The starting design was a 123-residue nanobody that had no settled position on its target, a DUF6916 domain-containing protein from the Telluria group. All structures and changes in binding described here were computed, not measured.

Target (possibly one domain of the protein): MSTVVSYFQARLGAEFLIAGSALSLVLTEVQPTANPCAFALTFQGPATPELEQQTIILERNGDDAIAIFIVPAGCNSAGMLYHAVFNN

Starting nanobody: ELQLVESGGGLVQAGGSLTVSCAASGFTSRIQLMGWSRQAPGKERELVAAILRDGTTYYADTVKGRFTISRDNAKNTLYLQMNSLKPEDTAMYYCAAAINQQTFFIFSGSNYWGQGTQVTVSG

Predicted starting complex, target first:
Amino acid sequence: MSTVVSYFQARLGAEFLIAGSALSLVLTEVQPTANPCAFALTFQGPATPELEQQTIILERNGDDAIAIFIVPAGCNSAGMLYHAVFNN
Amino acid sequence: ELQLVESGGGLVQAGGSLTVSCAASGFTSRIQLMGWSRQAPGKERELVAAILRDGTTYYADTVKGRFTISRDNAKNTLYLQMNSLKPEDTAMYYCAAAINQQTFFIFSGSNYWGQGTQVTVSG
């Protein structure tokens, strides 16, 4: 079992499939927070659809699936950005 | 306090079908996700299927197309319909639920577990 932050650090730039859909999010940042038991994630999504604040399931082949609460965090030329905080 | 009680396990022949159930009681309105895991003797526990509050489902590759997860919100009961059963599906099946967490690994991070129900598939 690797640490949770190491899991995501190793997967910067990777696609995570949103379960039950054809949509994927790309992990673009893993950042520490003031709480040493938590870290912040940034995901790049497409311009459409725009996802509301919600819990989704992310999956990658062979990995434990992740229930993740995402919050829209603005947009860029590639589409919508989403933030999530992971507590250990 | 949230409690989970599984039922419906048993012995079934290969190719057969079985439905297991999980009755939830207590703080059921706070559940964000429910799911099923299983553990065969000598193997690690593995996630089988999960369902979110909004109805979104997830299935492990080993069971896709054969198993269906569903939830009756009025009865606070989770179901796993298992079709085309194989001897490899033999395991203790555990109901799991997560509350109060926003982000977590589904298998390793679930907060609540039932006692399990045994499913045995004979060839």
């Amino acid at each position: 079992m690797s640490t949770v932050v190491s899991y995501f650090q190793a997967r910067l730039g990777a696609e995570f499939l949103i379960a039950g859909s054809a949509l994927s999010l790309v992990l673009t940042e893993v950042q520490p927070t003031a709480n040493p038991c938590a870290f912040a994630l940034t995901f790049q999504g497409p311009a459409t659809p725009e996802l509301e604040q919600q819990t989704i399931i992310l999956e990658r082949n062979g990995d434990d699936a992740i229930a993740i609460f995402i919050v829209p965090a603005g947009c860029n030329s590639a589409g919508m950005l989403y933030h999530a905080v992971f507590n250990n | 306090e949230l409690q989970l009680v599984e039922s419906g396990g048993g012995l079934v022949q290969a190719g057969g079908s079985l439905t297991v159930s999980c009755a939830a009681s207590g703080f059921t309105s706070r559940i964000q996700l429910m799911g099923w895991s299983r553990q065969a003797p000598g193997k690690e526990r593995e996630l089988v299927a999960a369902i979110l509050r909004d109805g979104t489902t997830y299935y492990a590759d080993t069971v896709k197309g054969r198993f269906t997860i569903s939830r009756d919100n009025a009865k606070n009961t989770l179901y796993l319909q298992m079709n085309s059963l194989k001897p490899e599906d033999t395991a203790m099946y555990y109901c799991a639920a997560a509350i109060n967490q926003q982000t977590f690994f589904i298998f390793s991070g679930s907060n609540y577990w039932g006692q399990g129900t045994q499913v045995t598939v004979s060839g």

Residues are numbered sequentially along each chain, not by an antibody scheme. Every mutation was in the binder's CDR loops, and each step built on the best design so far.

## Step 1: Gln102→Leu, Phe104→Tyr, Phe105→Val

With these CDR3 mutations in place, predicted binding was weaker than for the starting design. Neither version could be placed reliably on the target, so no contact explained the loss.

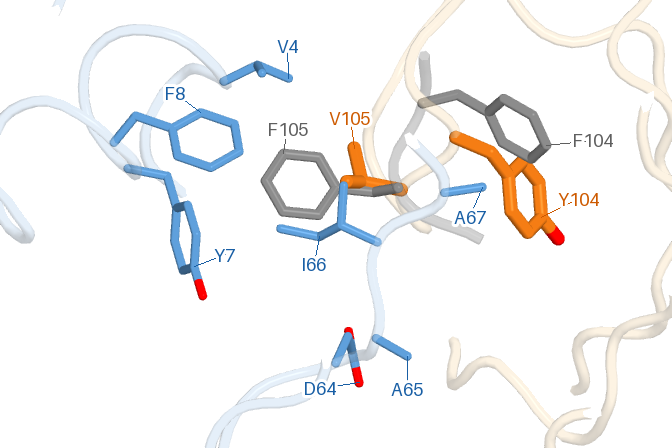
Phe104→Tyr and Phe105→Val, with old side chains in gray, new ones in orange, and target residues including Tyr7, Phe8 and Asp64 in blue. Here and below, any dashes link polar atoms that lie close in one sampled model; the discussion ignores those that don't recur across predictions.

## Step 2: Thr57→Ala, Phe105→Ser, Phe107→Arg

Modelled binding deteriorated with this trio. It trimmed a CDR2 threonine and made two aromatic CDR3 positions polar, and the nanobody's placement stayed uncertain.

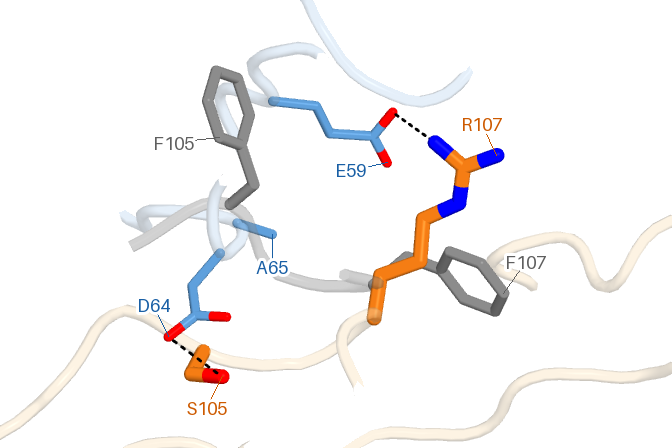
Phe105→Ser and Phe107→Arg near target Glu59 and Asp64, with the old binder laid onto the new pose.

## Step 3: Ile106→Phe

The Ile106→Phe variant's affinity was estimated to be lower than the starting design's. A ring may have been too bulky here, though there was no dependable structure to show it.

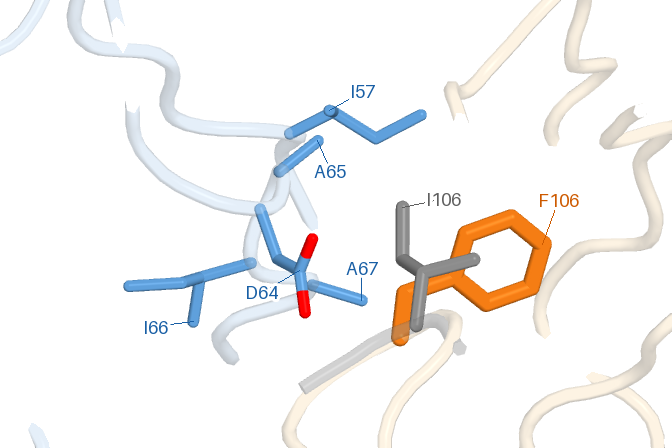
Ile106→Phe with target Ile57 and Asp64 through Ala67.

## Step 4: Phe105→Asp

What Phe105→Asp did was reduce predicted binding. Trading a hydrophobic ring for a negative charge left the binding position unresolved, and the starting design stayed in front.

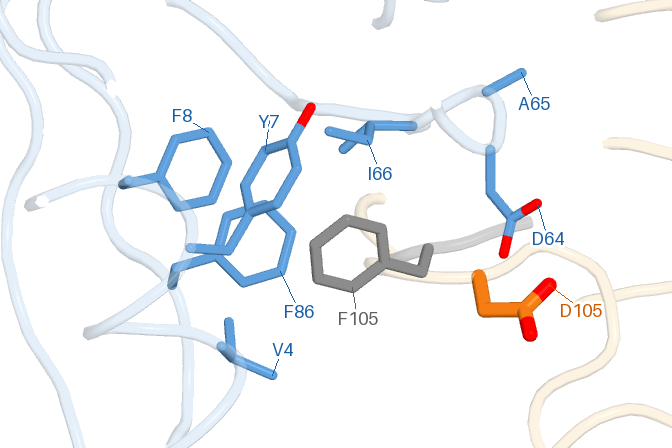
Phe105→Asp with target Tyr7, Asp64 and Ile66.

## Step 5: Thr56→Ile, Ala98→Asn, Phe105→Arg

With these mutations in place, predicted binding was stronger, and all three were carried forward. The nanobody now had a defined position, where its Arg105 lay against target Asp64 and formed a salt bridge with it. Binder Ile56 grazed target Ala19, Gln54 and Thr55, while binder Asn98 made no lasting contact. The charge pairing was a plausible contributor, but the three mutations shared the credit.

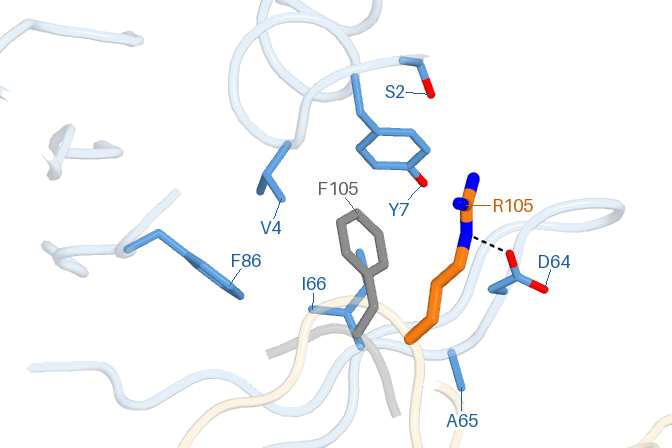
Phe105→Arg with target Tyr7, Asp64 and Ala65.

## Step 6: Arg105→Gly

After Arg105→Gly, computed binding fell below that of the best design so far. Removing the side chain took away the salt bridge to target Asp64, and the placement became uncertain again. This suggested that arginine helped anchor the loop, although glycine's flexibility may also have hurt.

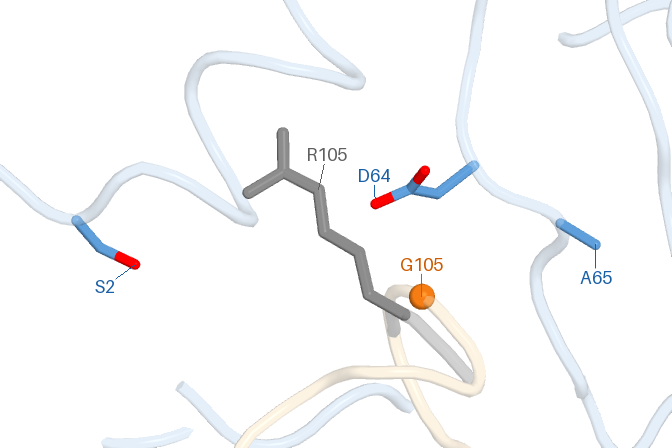
Arg105→Gly with target Ser2, Asp64 and Ala65.

## Step 7: Gln101→Pro, Thr103→Ile, Arg105→Ser

This variant's affinity was estimated to be far lower, and it had no clear position on the target. Previously, binder Gln101 had rested on target Phe69, binder Thr103 had shared a backbone hydrogen bond with target Ala67, and binder Arg105 had paired with target Asp64. Disturbing any of these could have mattered.

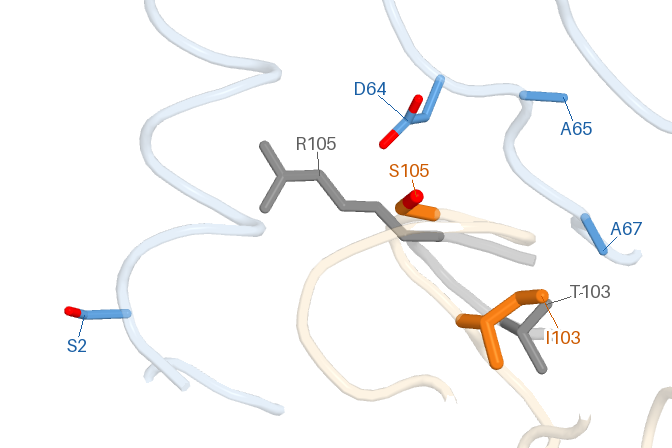
Thr103→Ile and Arg105→Ser with target Asp64, Ala65 and Ala67.

## Step 8: Asp54→Asn

Asp54→Asn boosted predicted binding and was kept. In CDR2, the aspartate had only brushed target Thr55, whereas asparagine hydrogen-bonded to that strand residue's backbone. An amide can donate a hydrogen bond where a carboxylate cannot, which may explain the gain. Elsewhere, binder Ile56 settled against target Ile56, and binder Gln101 lost its packing on target Phe69.

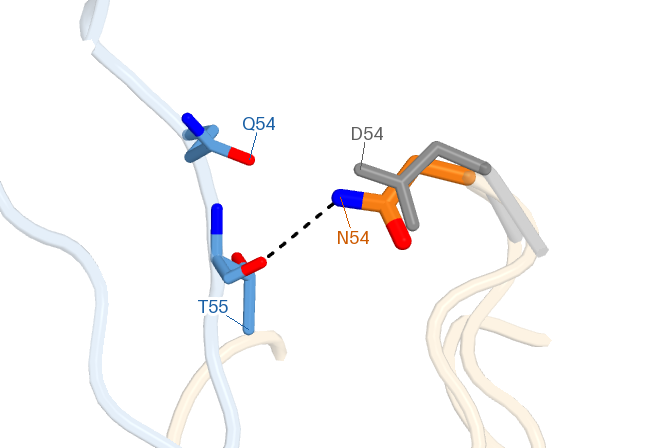
Asp54→Asn with target Gln54 and Thr55.

## Step 9: Gln102→Tyr, Thr103→Ile, Ile106→Val

With these mutations in place, modelled binding was much weaker and the placement unreliable. Binder Gln102 had hydrogen-bonded to the target backbone at Phe69 and Val85, an arrangement tyrosine would probably struggle to copy. Binder Thr103 had bonded to target Ala67, and binder Ile106 had nestled against target Ile57 and Ala65 through Ala67, so the blame could not be assigned.

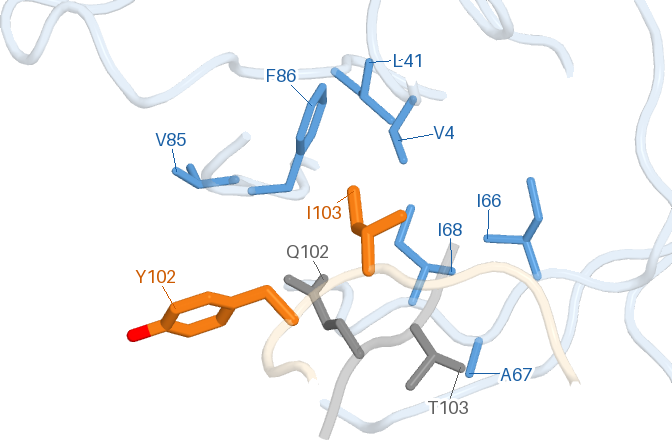
Gln102→Tyr and Thr103→Ile with target Ile68, Val85 and Phe86.

## Step 10: Leu52→Trp, Thr57→Ile, Phe104→Ile

Predicted binding deteriorated sharply with this set, and no dependable complex remained. Binder Leu52 had covered the target strand from Thr55 to Ile57, binder Thr57 had skimmed target Ala19 and Gly20, and binder Phe104 had sat among target Val4, Tyr7, Phe8 and Ile66. Tryptophan may have crowded the strand, or isoleucine may have lacked phenylalanine's reach.

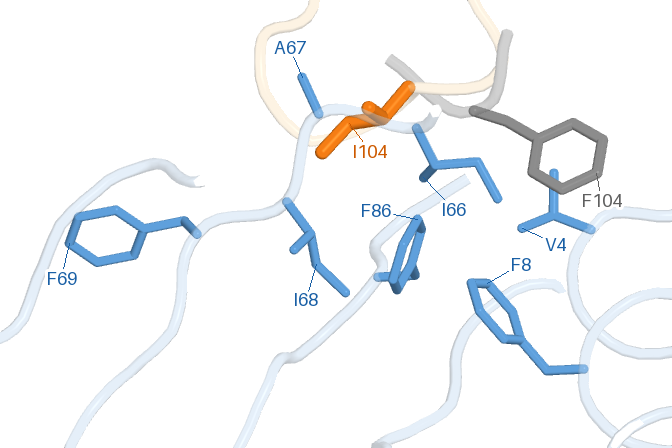
Phe104→Ile with target Val4, Phe8, Ile66 and Phe86.

## Step 11: Phe107→Arg

The Phe107→Arg variant's affinity was estimated to be far lower, and its position became uncertain. Binder Phe107 had no persistent target contact, so the interface did not explain this. The ring may instead have supported the shape of CDR3.

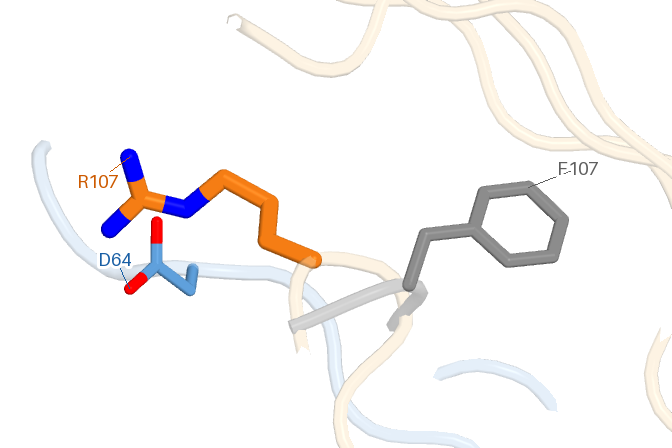
Phe107→Arg near target Asp64, with the variant laid onto the earlier design's pose.

## Step 12: Leu52→Thr

What Leu52→Thr did was strengthen predicted binding, and it was carried forward. Threonine touched the same target residues as leucine: Thr55, Ile56 and Ile57. Its smaller size may have let neighbours approach, since binder Leu33, Asn54 and Ile56 gained packing against target Ile57, Gln54 and Ala19, respectively. Binder Asn54 lost its hydrogen bond, but a close approach of like charges, binder Asp61 and target Glu59, also disappeared.

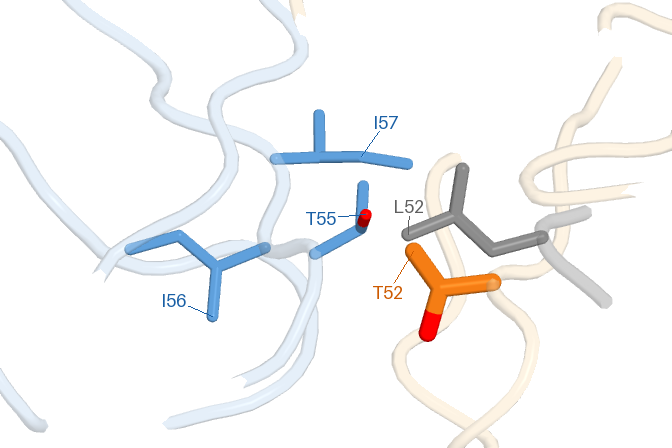
Leu52→Thr with target Thr55, Ile56 and Ile57.

## Step 13: Gln32→Glu, Phe104→Met, Ile106→Leu

With these mutations in place, computed binding was stronger, and all three were kept. In CDR1, Glu32 hydrogen-bonded to target Thr55, which glutamine had hardly reached. Binder Met104 retained phenylalanine's partners and added target Phe86, perhaps because a flexible chain fitted this hydrophobic patch more closely. Binder Leu106 met the same residues as isoleucine had. No mutation was tested separately.

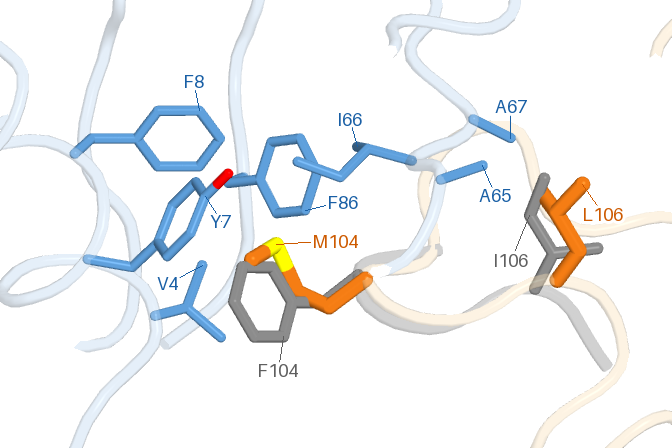
Phe104→Met and Ile106→Leu with target Tyr7, Phe8, Ile66 and Phe86.

## Step 14: Thr103→Ile, Arg105→Ser, Asn111→Asp

Modelled binding declined with this combination. Binder Ile103 packed against target Ile68 and Phe86 but gave up the backbone bond to target Ala67. Binder Ser105 no longer reached target Asp64, and binder position 111 remained outside the interface. Binder Gln101 and Gln102 also lost hydrogen bonds to the target backbone, losses the new packing apparently could not repay.

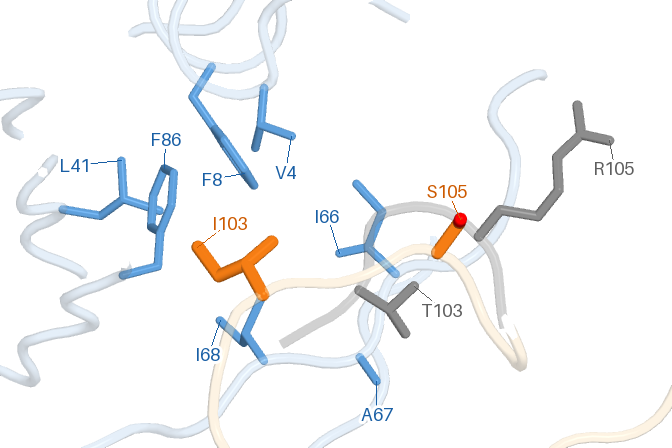
Thr103→Ile and Arg105→Ser with target Ala67, Ile68 and Phe86.

## Step 15: Thr103→Ile, Phe107→Arg, Ser110→Phe

This variant's affinity was estimated to be close to that of the best design so far, and it was not adopted. Binder Ile103 exchanged its backbone bond for packing on target Val4, Phe8, Leu41, Ile68 and Phe86. Binder Arg107 formed a salt bridge with target Asp64, while binder Phe110 found no regular partner. Along the binder's CDR3, Met104 and Leu106 gained backbone bonds as Gln101 lost one and Gln102 lost some packing. The changes seemed to cancel.

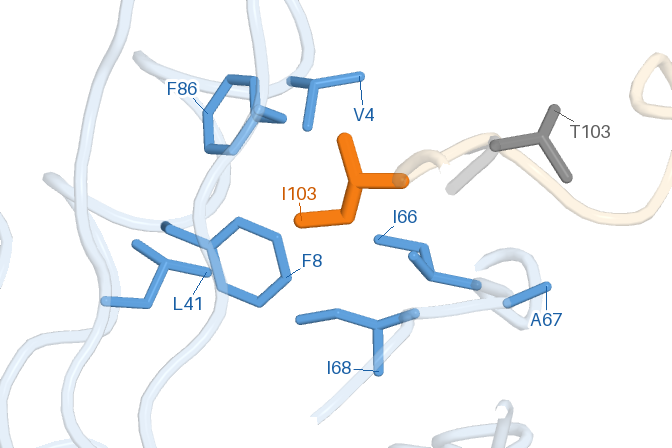
Thr103→Ile with target Val4, Phe8, Leu41, Ile68 and Phe86.

## Step 16: Ile56→Leu, Thr57→Leu, Gln102→Val

Together, these mutations greatly reduced predicted binding. Binder Leu56 swapped target Ala19 for Gly20, and binder Leu57 gained a backbone bond to that glycine. Binder Val102 still touched target Ile68 and Phe86, but glutamine's hydrogen bonds to target Phe69 and Val85 were gone. Losing that amide was a likely cost, though binder Met104 also slipped off target Phe86.

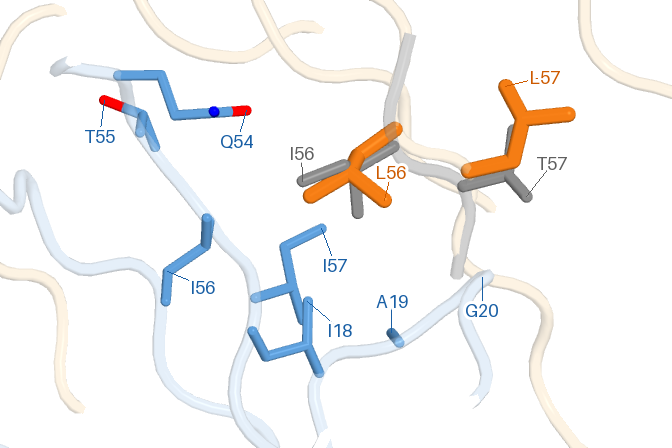
Ile56→Leu and Thr57→Leu with target Ile18, Ala19, Gly20 and Ile56.

## Step 17: Phe107→Arg

With Phe107→Arg placed in the updated design, predicted binding was far weaker. Unlike phenylalanine, arginine engaged the target, through a salt bridge to Asp64, and binder Met104 gained a backbone bond to target Ala67. However, binder Gln101 lost its backbone bond to target Phe69, and binder Thr52 and Gln102 lost packing on target Ile56 and Ile68, respectively. The new charge pair seemed to come at the expense of the wider fit.

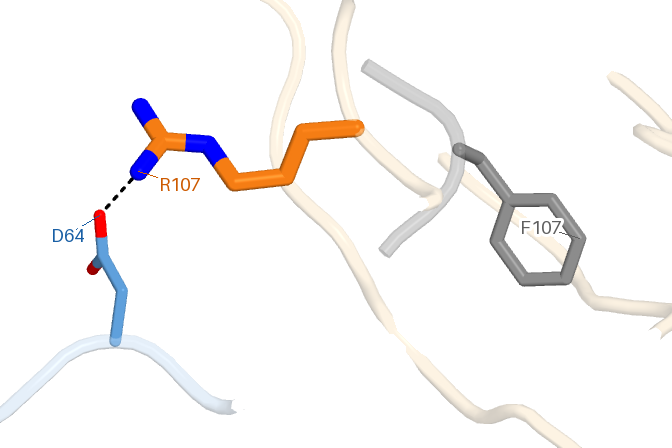
Phe107→Arg with target Asp64.

## The final design

The best design overall came from step 13, with a confidently modelled interface and far better predicted binding than the start. It carried Gln32→Glu, Leu52→Thr, Asp54→Asn, Thr56→Ile, Ala98→Asn, Phe104→Met, Phe105→Arg and Ile106→Leu.

Final nanobody: ELQLVESGGGLVQAGGSLTVSCAASGFTSRIELMGWSRQAPGKERELVAAITRNGITYYADTVKGRFTISRDNAKNTLYLQMNSLKPEDTAMYYCAANINQQTMRLFSGSNYWGQGTQVTVSG

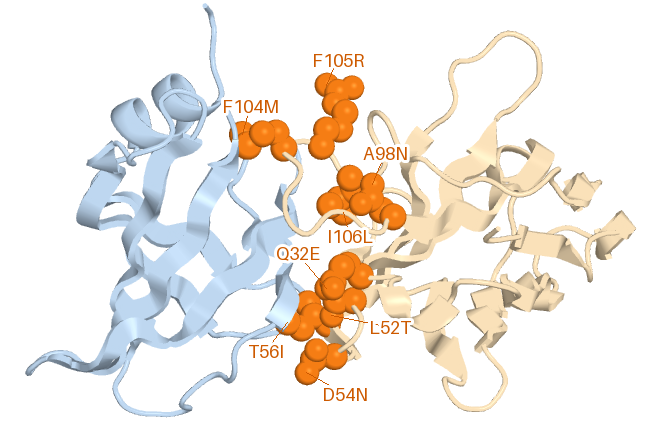
The final complex, with the target in pale blue, the binder in pale orange and the mutated side chains as orange spheres.

## What this target wants

The predictions favored a CDR3 lying along the target strand from Ile66 to Phe69, held by backbone hydrogen bonds from binder Gln101 and Thr103. They favored glutamine at binder position 102 to bond with the target backbone, and arginine at 105 beside target Asp64. Hydrophobic side chains suited binder positions 104 and 106, with methionine against the target's helix and Phe86, and leucine against its Ile57 and Ile66.

Around the target strand from Gln54 to Ile57, the favored binder combined compact Thr52, neutral Asn54 and hydrogen-bonding Glu32 with packing from its Leu33, Ile56 and Tyr58.

The predictions argued against removing binder Arg105, and against combinations that replaced its Gln102. Isoleucine at binder position 103 never featured in an improvement. Replacing binder Phe107 with arginine alone was very costly in the models, even when it added a salt bridge, so a residue with no target contact was not necessarily free to change.